# Designing an antibody Fv against a DUF1797 family protein

The target is a DUF1797 family protein from Planococcaceae.

Target sequence: MELNNIKELLMTISQYHTVNITQTFSKTGEDWIVVKCMPETRVLELTYIQTQTVEHHTSIDEAATIIARQIN

Starting Fv, numbered sequentially along each chain: VH: QVQLVQSGAEVKKPGASVKVSCKASGYSFTKSMFNWVRQATGQGLEWMGWIIILINQKGYAQKFQGRVTMTRNTSISTAYMELSSLRSEDTAVYYCARNGFGVSPAALFYWGQGTTVTVSS VL: QSVLTQPPSVSAAPGQKVTISCSGSSSNIGSNDVSWYQQLPGTAPKLLIYDNNKRPSGIPDRFSGSKSGTSATLGITGLQTGDEADYYCGTADTSGGFRVVFGGGTKLTVL

A model of the two together, with the target as the first chain:
């Protein structure tokens, strides 16, 4: 998945943060990262499925770069 | 400007399904959240659910859970609402409505002209 | 019944002012911005007010909105016969996930 497409998905999730949606990114057909935009703070929460590690990011560009590296 | 054009009126029997289309004009289709709202004759507005086009995620009103499906086709800028197991109580005008950018997603800026669905035996 | 409560009808003479109330709860009006819609007979609803008090382009300033606590109010001044319509308030409700809720509607008659 291209970096710009990931950025568009994250911008959409952030725009609709009050809807409380999640987006799953897959690597090689396996679910890899789940992204949620926290409804009240608009902070992006990345959950790595394999390790159950959780990261928080306020920058869409930073989060998109990380996701692109992880799934490509 | 943004324009939403819905499919024509439908007459259905109880137990059938109906699929209403909503074709959008404008560059903003994929960035949009669409809501479906219905109105029985002489009654108020009843929210049915939402779809966020780019991510293809949906949320349905509990009353319609299991009977409603909201989909889209991005290549023709069209959103769809399908309601199954129709009853006479489903007789209503069905609207698609779209949010505005940068405002509450519950603020419905653009409305289709409505699609009348009549369910009768 | 409707989640938000509106009076079923209001009336006034041309040139006068009316207000239409909309009462909700902390999970809807208390926590979310309110919109107002005008529905002329036989037509789709049209957005009059969003974000509690803002007008979309083309809506004259004789339409106004406000919110206080769990209640919202639509104000219409300089009433015209063309204002006869049904008026709905709407907002988000976030108790148990996002949904859109509406008032039951208010029929405005201009006498």
């Amino acid at each position: 998945m291209e970096l710009n497409n990931i950025k568009e998905l994250l911008m959409t999730i952030s725009q609709y943060h009050t809807v409380n949606i999640t987006q799953t990114f897959s690597k090689t057909g396996e679910d890899w990262i789940v992204v949620k935009c926290m409804p009240e703070t608009r902070v992006l929460e990345l959950t790595y499925i394999q390790t159950q590690t959780v990261e928080h990011h306020t920058s869409i560009d930073e989060a998109a770069t990380i996701i692109a590296r992880q799934i490509n | 400007q943004v324009q939403l054009v819905q499919s024509g009126a439908e007459v259905k029997k109880p137990g059938a399904s109906v699929k209403v289309s909503c074709k959008a004009s404008g560059y903003s289709f994929t960035k949009s959240m669409f809501n479906w709202v219905r109105q029985a004759t002489g009654q108020g507005l009843e929210w049915m659910g939402w779809i966020i086009i780019l991510i293809n995620q949906k949320g349905y009103a509990q009353k319609f859970q299991g009977r409603v499906t909201m989909t889209r086709n991005t290549s023709i800028s069209t959103a769809y609402m399908e309601l199954s197991s129709l009853r006479s109580e489903d007789t209503a005008v069905y609207y698609c409505a779209r949010n505005g950018f940068g405002v509450s997603p519950a603020a419905l800026f653009y409305w289709g002209q409505g699609t009348t669905v009549t369910v009768s035996s | 019944q409707s989640v938000l409560t509106q009076p079923p009808s209001v009336s006034a003479a041309p040139g006068q002012k009316v207000t239409i109330s909309c009462s909700g709860s902390s999970s809807n009006i208390g926590s979310n911005d309110v919109s107002w819609y005008q529905q002329l007979p036989g037509t789709a609803p049209k957005l009059l007010i969003y974000d509690n008090n803002k007008r979309p382009s083309g809506i004259p300033d004789r339409f106004s909105g406000s919110k206080s606590g769990t209640s919202a109010t639509l104000g219409i001044t300089g009433l015209q016969t063309g204002d006869e319509a049904d008026y709905y308030c709407g907002t988000a409700d976030t108790s148990g996930g996002f949904r859109v809720v509406f008032g039951g509607g208010t029929k405005l008659t201009v006498l």

All structures and changes in binding here are predictions, not measurements.

## Round 1: VH S32->V and F101->Y

The VH S32->V, F101->Y variant is built from the starting design, the first incumbent. It is predicted to bind about equally well.

In CDR-H1, serine and valine alike only graze target Y16. In CDR-H3, phenylalanine rests against target Q15, whereas tyrosine makes just a glancing contact. That loosening appears to cost little, although the two mutations could offset each other. Neither is kept.

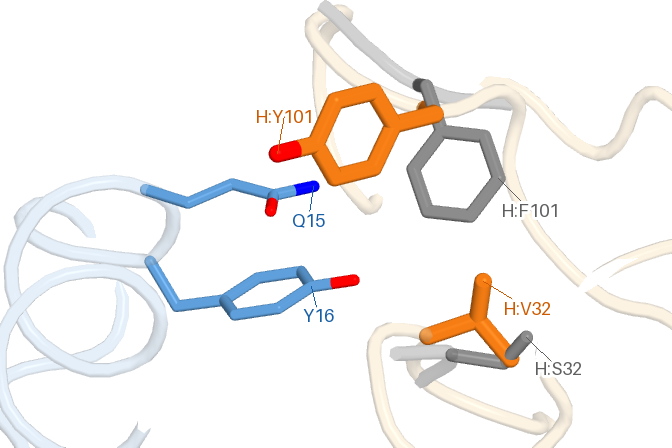
VH F101->Y and S32->V are shown with target Q15 and Y16, with old side chains in gray, new ones in orange and target residues in blue. Each close-up shows one of several predicted models, with close polar atoms joined by dashes; the text counts only contacts that most of the models share.

## Round 2: VH S32->I and W50->V

In the VH S32->I, W50->V variant, predicted binding is far weaker than in the incumbent.

The CDR-H2 tryptophan normally covers target V19 and I21, while the serine hardly reaches target Y16. The variant cannot be placed reliably on the target, so its contacts are unknown. Removing a broad ring from a hydrophobic patch is a plausible cause, but the bulkier isoleucine may contribute. Both mutations are discarded.

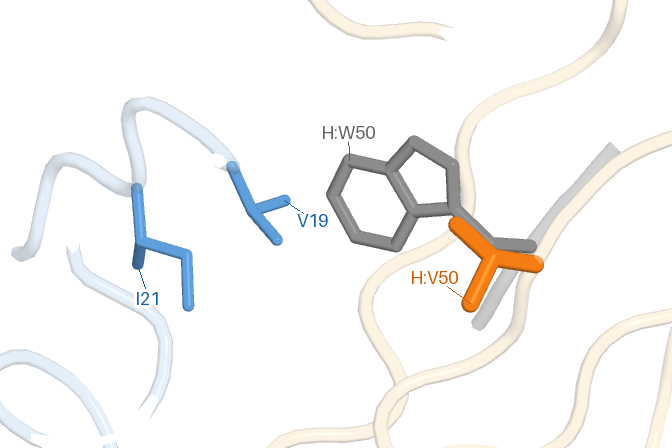
VH W50->V is shown with target V19 and I21.

## Round 3: VH I55->L

With VH I55->L, engagement with the target likely intensifies greatly.

Isoleucine at this CDR-H2 position contacts target I21, a loop residue. Leucine keeps that contact and also reaches the target's helical residues L9, T12 and I13. The two side chains are equal in size and similarly hydrophobic, but leucine branches one carbon farther from the backbone. The gain therefore probably comes from a shape better matched to this largely nonpolar surface. The variant becomes the incumbent.

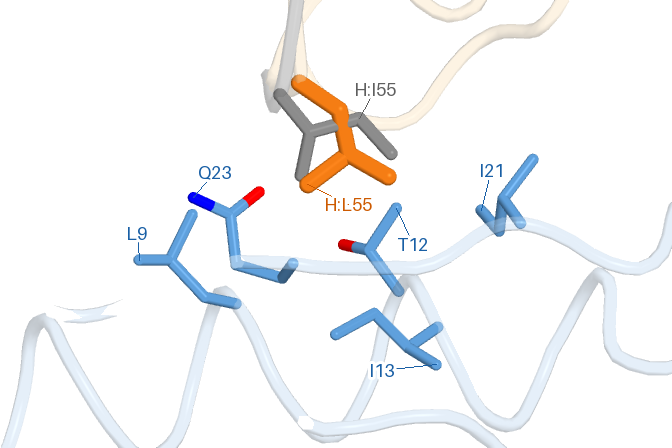
VH I55->L is shown with target L9, T12, I13, I21 and Q23.

## Round 4: VH K31->H and Q57->N

Made from the new incumbent, the VH K31->H, Q57->N variant is predicted to be the weaker binder.

Histidine in CDR-H1 retains the backbone hydrogen bond to target Y16 and adds both a hydrogen bond and packing with target E8. Asparagine in CDR-H2, though shorter than glutamine, still bonds to the backbone of target T22. These contacts do not explain the decline. The incumbent stays.

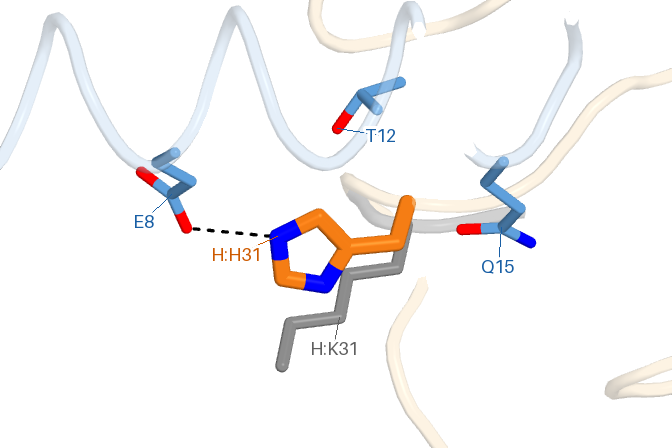
VH K31->H is shown with target E8, T12 and Q15.

## Round 5: VH Q57->K and N99->D

In the VH Q57->K, N99->D variant, computed binding is stronger than in the incumbent.

Lysine preserves the hydrogen bond to the target T22 backbone and lays its long side chain against target Q23. In CDR-H3, the asparagine only skims target Q15 and Y16, but aspartate sits against Y16 and hydrogen-bonds to it. A carboxylate is a good acceptor for a tyrosine hydroxyl.

Nearby, VH F101 gains contact with target Y16, and the backbones of VH G102 and V103 bond to target Q15. In exchange, VH K31 loses its bond to target Y16, VH M33 leaves target V19, and VH L55 leaves target I21. A better seated CDR-H3 may outweigh these losses, though neither mutation can be credited alone. Both are carried forward.

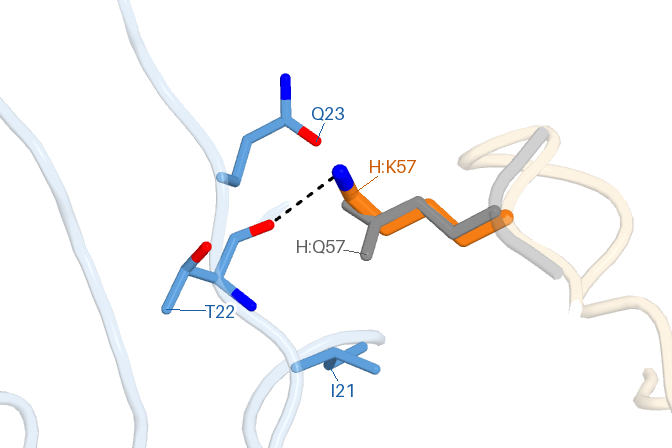
VH Q57->K is shown with target I21, T22 and Q23.

## Round 6: VH L54->Y

The VH L54->Y variant's engagement with the target likely fades.

This CDR-H2 leucine lies along target E8, L9 and T12, and tyrosine loses the T12 contact. The contacts given up in round 5 return, but VH F101 separates from target Q15 and Y16, and VH G102 loses its bond to Q15. The larger ring may shift the Fv on the helix at the expense of CDR-H3. Leucine is retained.

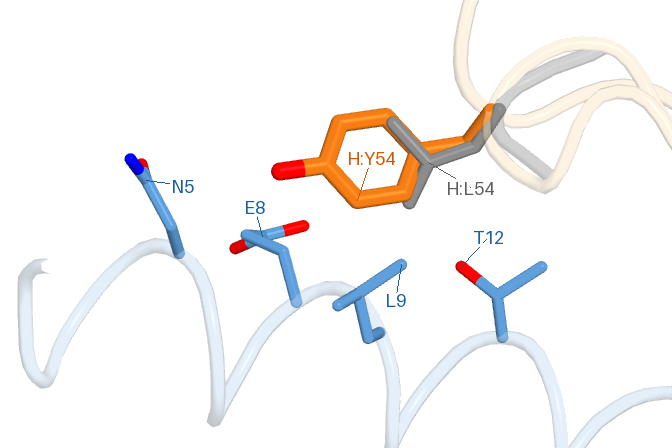
VH L54->Y is shown with target N5, E8, L9 and T12.

## Round 7: VH M33->V and L54->R

Adding VH M33->V and L54->R to the incumbent gives a much weaker predicted binder.

The CDR-H1 methionine holds target Y16 through side-chain packing and a backbone hydrogen bond, while the leucine meets target E8, L9 and T12. No dependable bound arrangement emerges for the variant. Valine may lack methionine's reach, and arginine may suit the leucine's site poorly despite the acidic target E8 nearby. Their effects cannot be separated, and both are dropped.

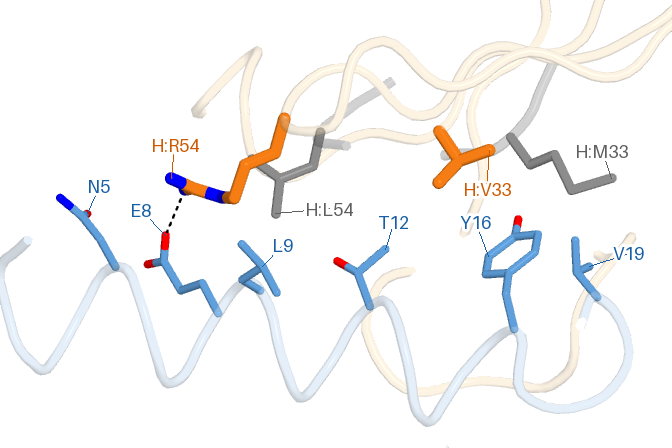
VH L54->R and M33->V are shown with target N5, E8, L9, T12, Y16 and V19.

## Round 8: VL F98->I

In the VL F98->I variant, modelled binding is weaker than in the incumbent.

Either side chain at this CDR-L3 position contacts target V19. Elsewhere, the VH K31 backbone gains bonds to target Q15 and Y16, and VH L55 regains target I21. However, VH F101 releases target Q15 and Y16, and VH G102 no longer bonds to Q15. A broad ring in VL may thus help position the neighboring CDR-H3. The mutation is not kept.

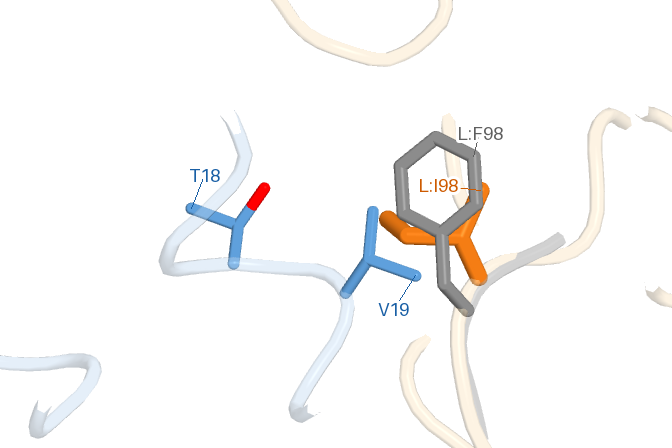
VL F98->I is shown with target T18 and V19.

## Round 9: VH M33->I and F101->N

With VH M33->I and F101->N, engagement likely falls sharply.

Isoleucine reproduces methionine's contacts with target Y16. Asparagine makes a backbone hydrogen bond to target Q15 but gives up the ring's packing against Q15 and Y16. VH I52 also loses target Y16, and VH G102 and V103 lose their bonds to target Q15, although VH L55 recovers target I21. The missing ring is a plausible cause, but the pair does not isolate it. The incumbent stands.

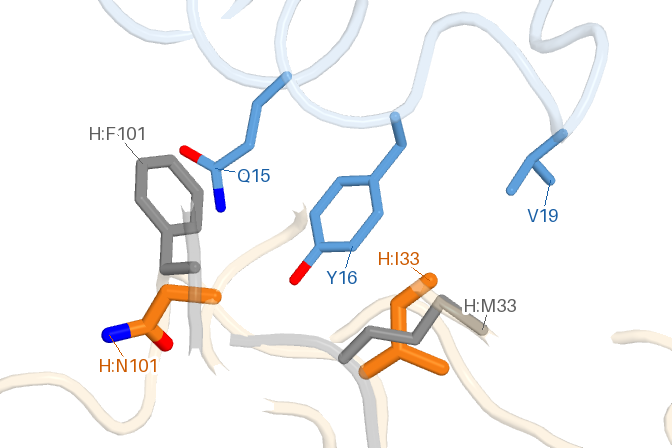
VH M33->I and F101->N are shown with target Q15, Y16 and V19.

## Round 10: VH I52->P and VL F98->Y

The VH I52->P, VL F98->Y variant is built from the incumbent and is expected to be by far the weaker binder.

Before mutation, the CDR-H2 isoleucine bridges target Y16 and I21, and the phenylalanine meets target V19. The variant's placement is too uncertain to assign contacts. Proline restricts the backbone and removes an amide hydrogen, so it may distort CDR-H2, although a penalty from tyrosine's hydroxyl cannot be excluded. Neither mutation is retained.

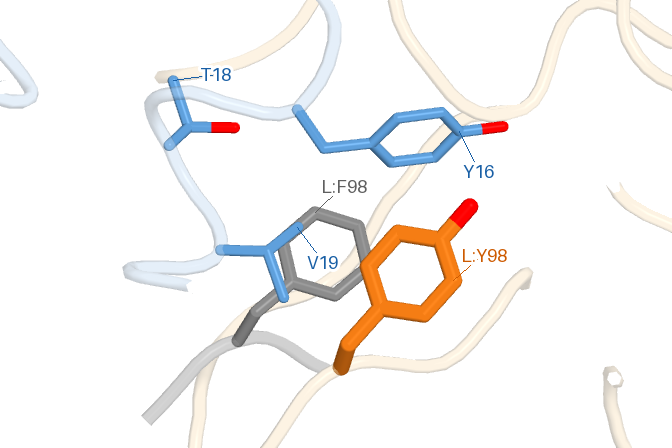
VL F98->Y is shown with target Y16, T18 and V19.

## Round 11: VH G102->D

In the VH G102->D variant, predicted binding is about as strong as in the incumbent.

This CDR-H3 position bonds to target Q15 through its backbone, which aspartate can do as well as glycine. VH M33 and P105 gain contact with target V19, while VH F101 loses target Y16 and VH V103 loses its bond to target Q15. The changes seem to balance, and glycine stays.

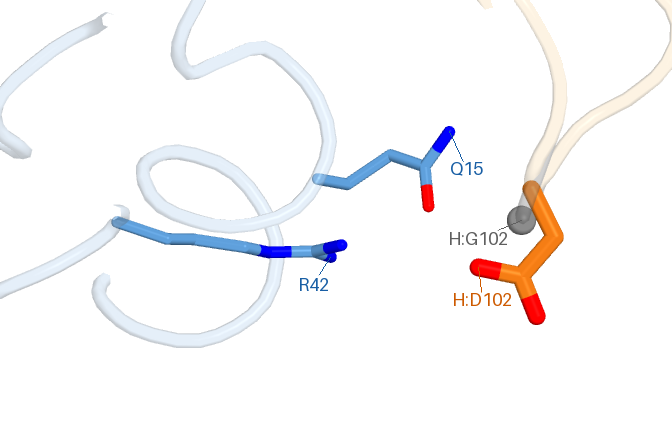
VH G102->D is shown with target Q15 and R42.

## Round 12: VH V103->H and VL F98->W

The VH V103->H, VL F98->W variant's engagement with the target likely intensifies.

Histidine keeps valine's backbone hydrogen bond from CDR-H3 to target Q15. Tryptophan, like phenylalanine, rests on target V19, and VH M33 and P105 now close around that residue too. Fuller burial of the valine, with the bonds to target Q15 intact, could explain the gain. A benefit from the larger ring would agree with round 8, but histidine may share the credit. This variant becomes the incumbent.

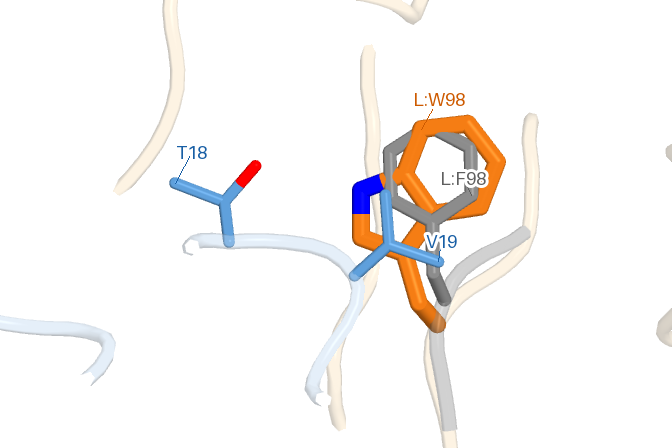
VL F98->W is shown with target T18 and V19.

## Round 13: VH T30->Y and L55->R

Derived from that incumbent, the VH T30->Y, L55->R variant is predicted to be a much weaker binder.

The CDR-H1 threonine only brushes target E8, and tyrosine finds no lasting partner. Whereas the leucine contacts target T12, arginine lies against target Q23 and hydrogen-bonds to it. Meanwhile, VH K57 loses its bond to target T22, VH L54 loses target T12, and VH P105 loses target V19. The new polar contact may come at the price of hydrophobic fit, though the tyrosine's share is unknown. Both mutations are discarded.

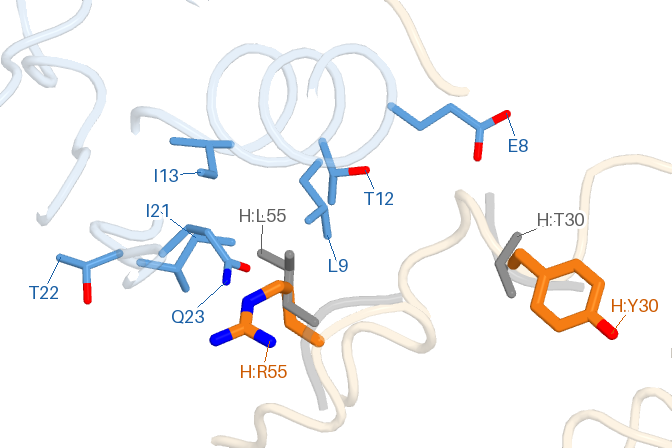
VH L55->R and T30->Y are shown with target E8, L9, T12, I13, I21, T22 and Q23.

## Round 14: VH L54->W and G102->Y

In the VH L54->W, G102->Y variant, computed binding is far weaker than in the incumbent.

Tryptophan contacts target E8 and L9 but misses T12, echoing round 6. The new tyrosine only grazes target Q15, and the backbone bonds to that residue from VH positions 102 and 103 disappear. VH K31 gains a salt bridge with target E8, and VH L55 reaches target I13 and I21, apparently without compensating. Added bulk at either site may unseat CDR-H3. The incumbent is unchanged.

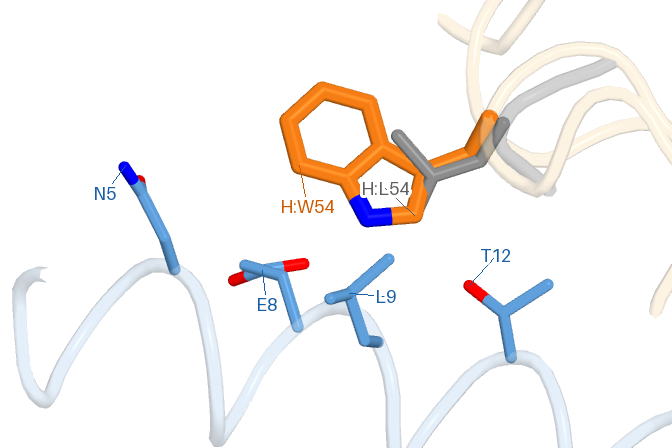
VH L54->W is shown with target N5, E8, L9 and T12.

## Round 15: VH I52->W and F101->Q

With VH I52->W and F101->Q, engagement likely weakens greatly.

Tryptophan keeps isoleucine's contacts with target Y16 and I21 and extends to T12 and I13, while VH L55 moves from target T12 to L9. Glutamine retains packing with target Q15 but not Y16. VH K31 regains its backbone bond to target Y16, yet VH G102 and H103 lose theirs to target Q15. Crowding in CDR-H2, loss of the CDR-H3 ring, or both may be responsible. Neither mutation is kept.

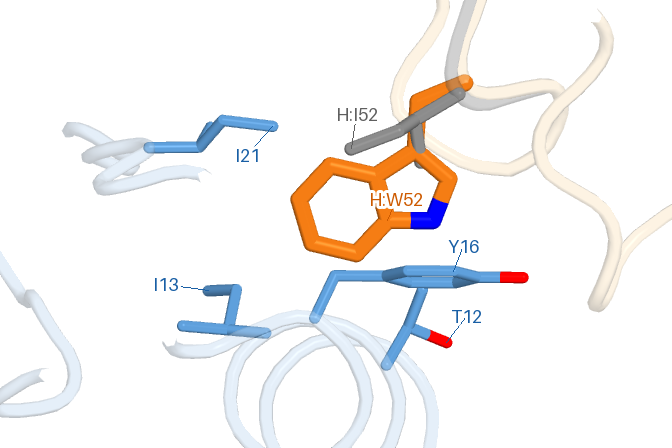
VH I52->W is shown with target T12, I13, Y16 and I21.

## Round 16: VH D99->P

The VH D99->P variant, made from the incumbent, is the weaker predicted binder.

Proline cannot reproduce aspartate's hydrogen bond to target Y16 and scarcely meets that residue. VH F101 also releases target Q15 and Y16, and VH G102 loses its bond to Q15. VH K31 bonds to target Y16 again and VH L55 gains target L9, but the pattern suggests that aspartate helps anchor CDR-H3, or that proline distorts the loop. Aspartate stays.

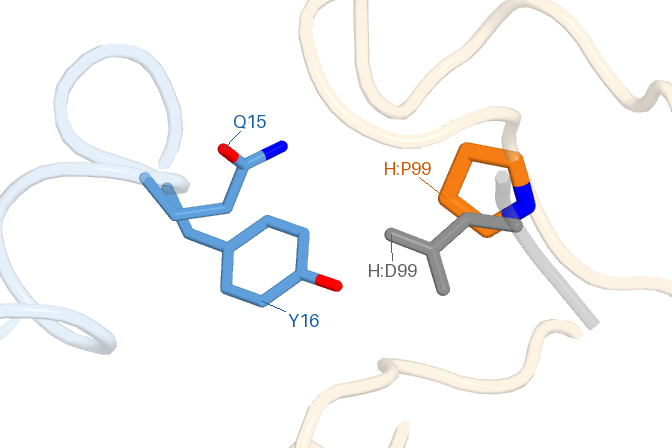
VH D99->P is shown with target Q15 and Y16.

## The resulting design

The best design overall is the round 12 variant, carrying VH I55->L, Q57->K, N99->D and V103->H with VL F98->W. Its interface is modelled with confidence, and it is predicted to bind far more strongly than the starting Fv.

Final sequence: VH: QVQLVQSGAEVKKPGASVKVSCKASGYSFTKSMFNWVRQATGQGLEWMGWIIILLNKKGYAQKFQGRVTMTRNTSISTAYMELSSLRSEDTAVYYCARDGFGHSPAALFYWGQGTTVTVSS VL: QSVLTQPPSVSAAPGQKVTISCSGSSSNIGSNDVSWYQQLPGTAPKLLIYDNNKRPSGIPDRFSGSKSGTSATLGITGLQTGDEADYYCGTADTSGGWRVVFGGGTKLTVL

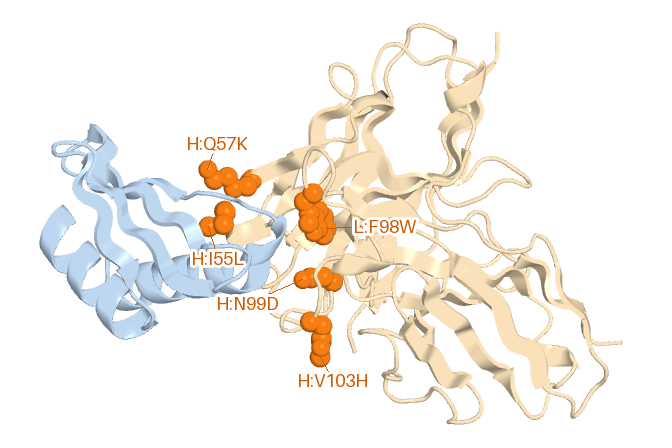
The whole final complex is shown with the target in pale blue, the binder in pale orange and side chains that differ from the start as orange spheres.

## What this target wants from a binder

The predictions favor hydrophobic cover over target Y16, V19 and I21, supplied by VH M33, W50, I52 and P105 and by a large aromatic residue, tryptophan, at VL 98. Along the helix around target T12, they favor leucine at both VH 54 and 55. The choice of leucine over isoleucine at VH 55 gives the one large gain traced to a single mutation.

Around this core, the favored design uses VH D99 to hydrogen-bond to target Y16, the ring of VH F101 to cover target Q15 and Y16, and VH K57 to reach the target T22 backbone and Q23. VH 102 and 103 bond to target Q15 through their backbones and allow some side-chain variation.

The predictions argue against large rings at VH 54, isoleucine at VL 98 and proline at VH 99. On the less certain evidence of paired mutations, they also disfavor arginine at VH 54 or 55, a small residue at VH 50, proline or tryptophan at VH 52, beta-branched residues at VH 33, and amides at VH 101. Extra contacts from VH K31 repeatedly accompany weaker predicted binding, so keeping CDR-H3 seated on target Q15 and Y16 appears to matter more than adding contacts elsewhere.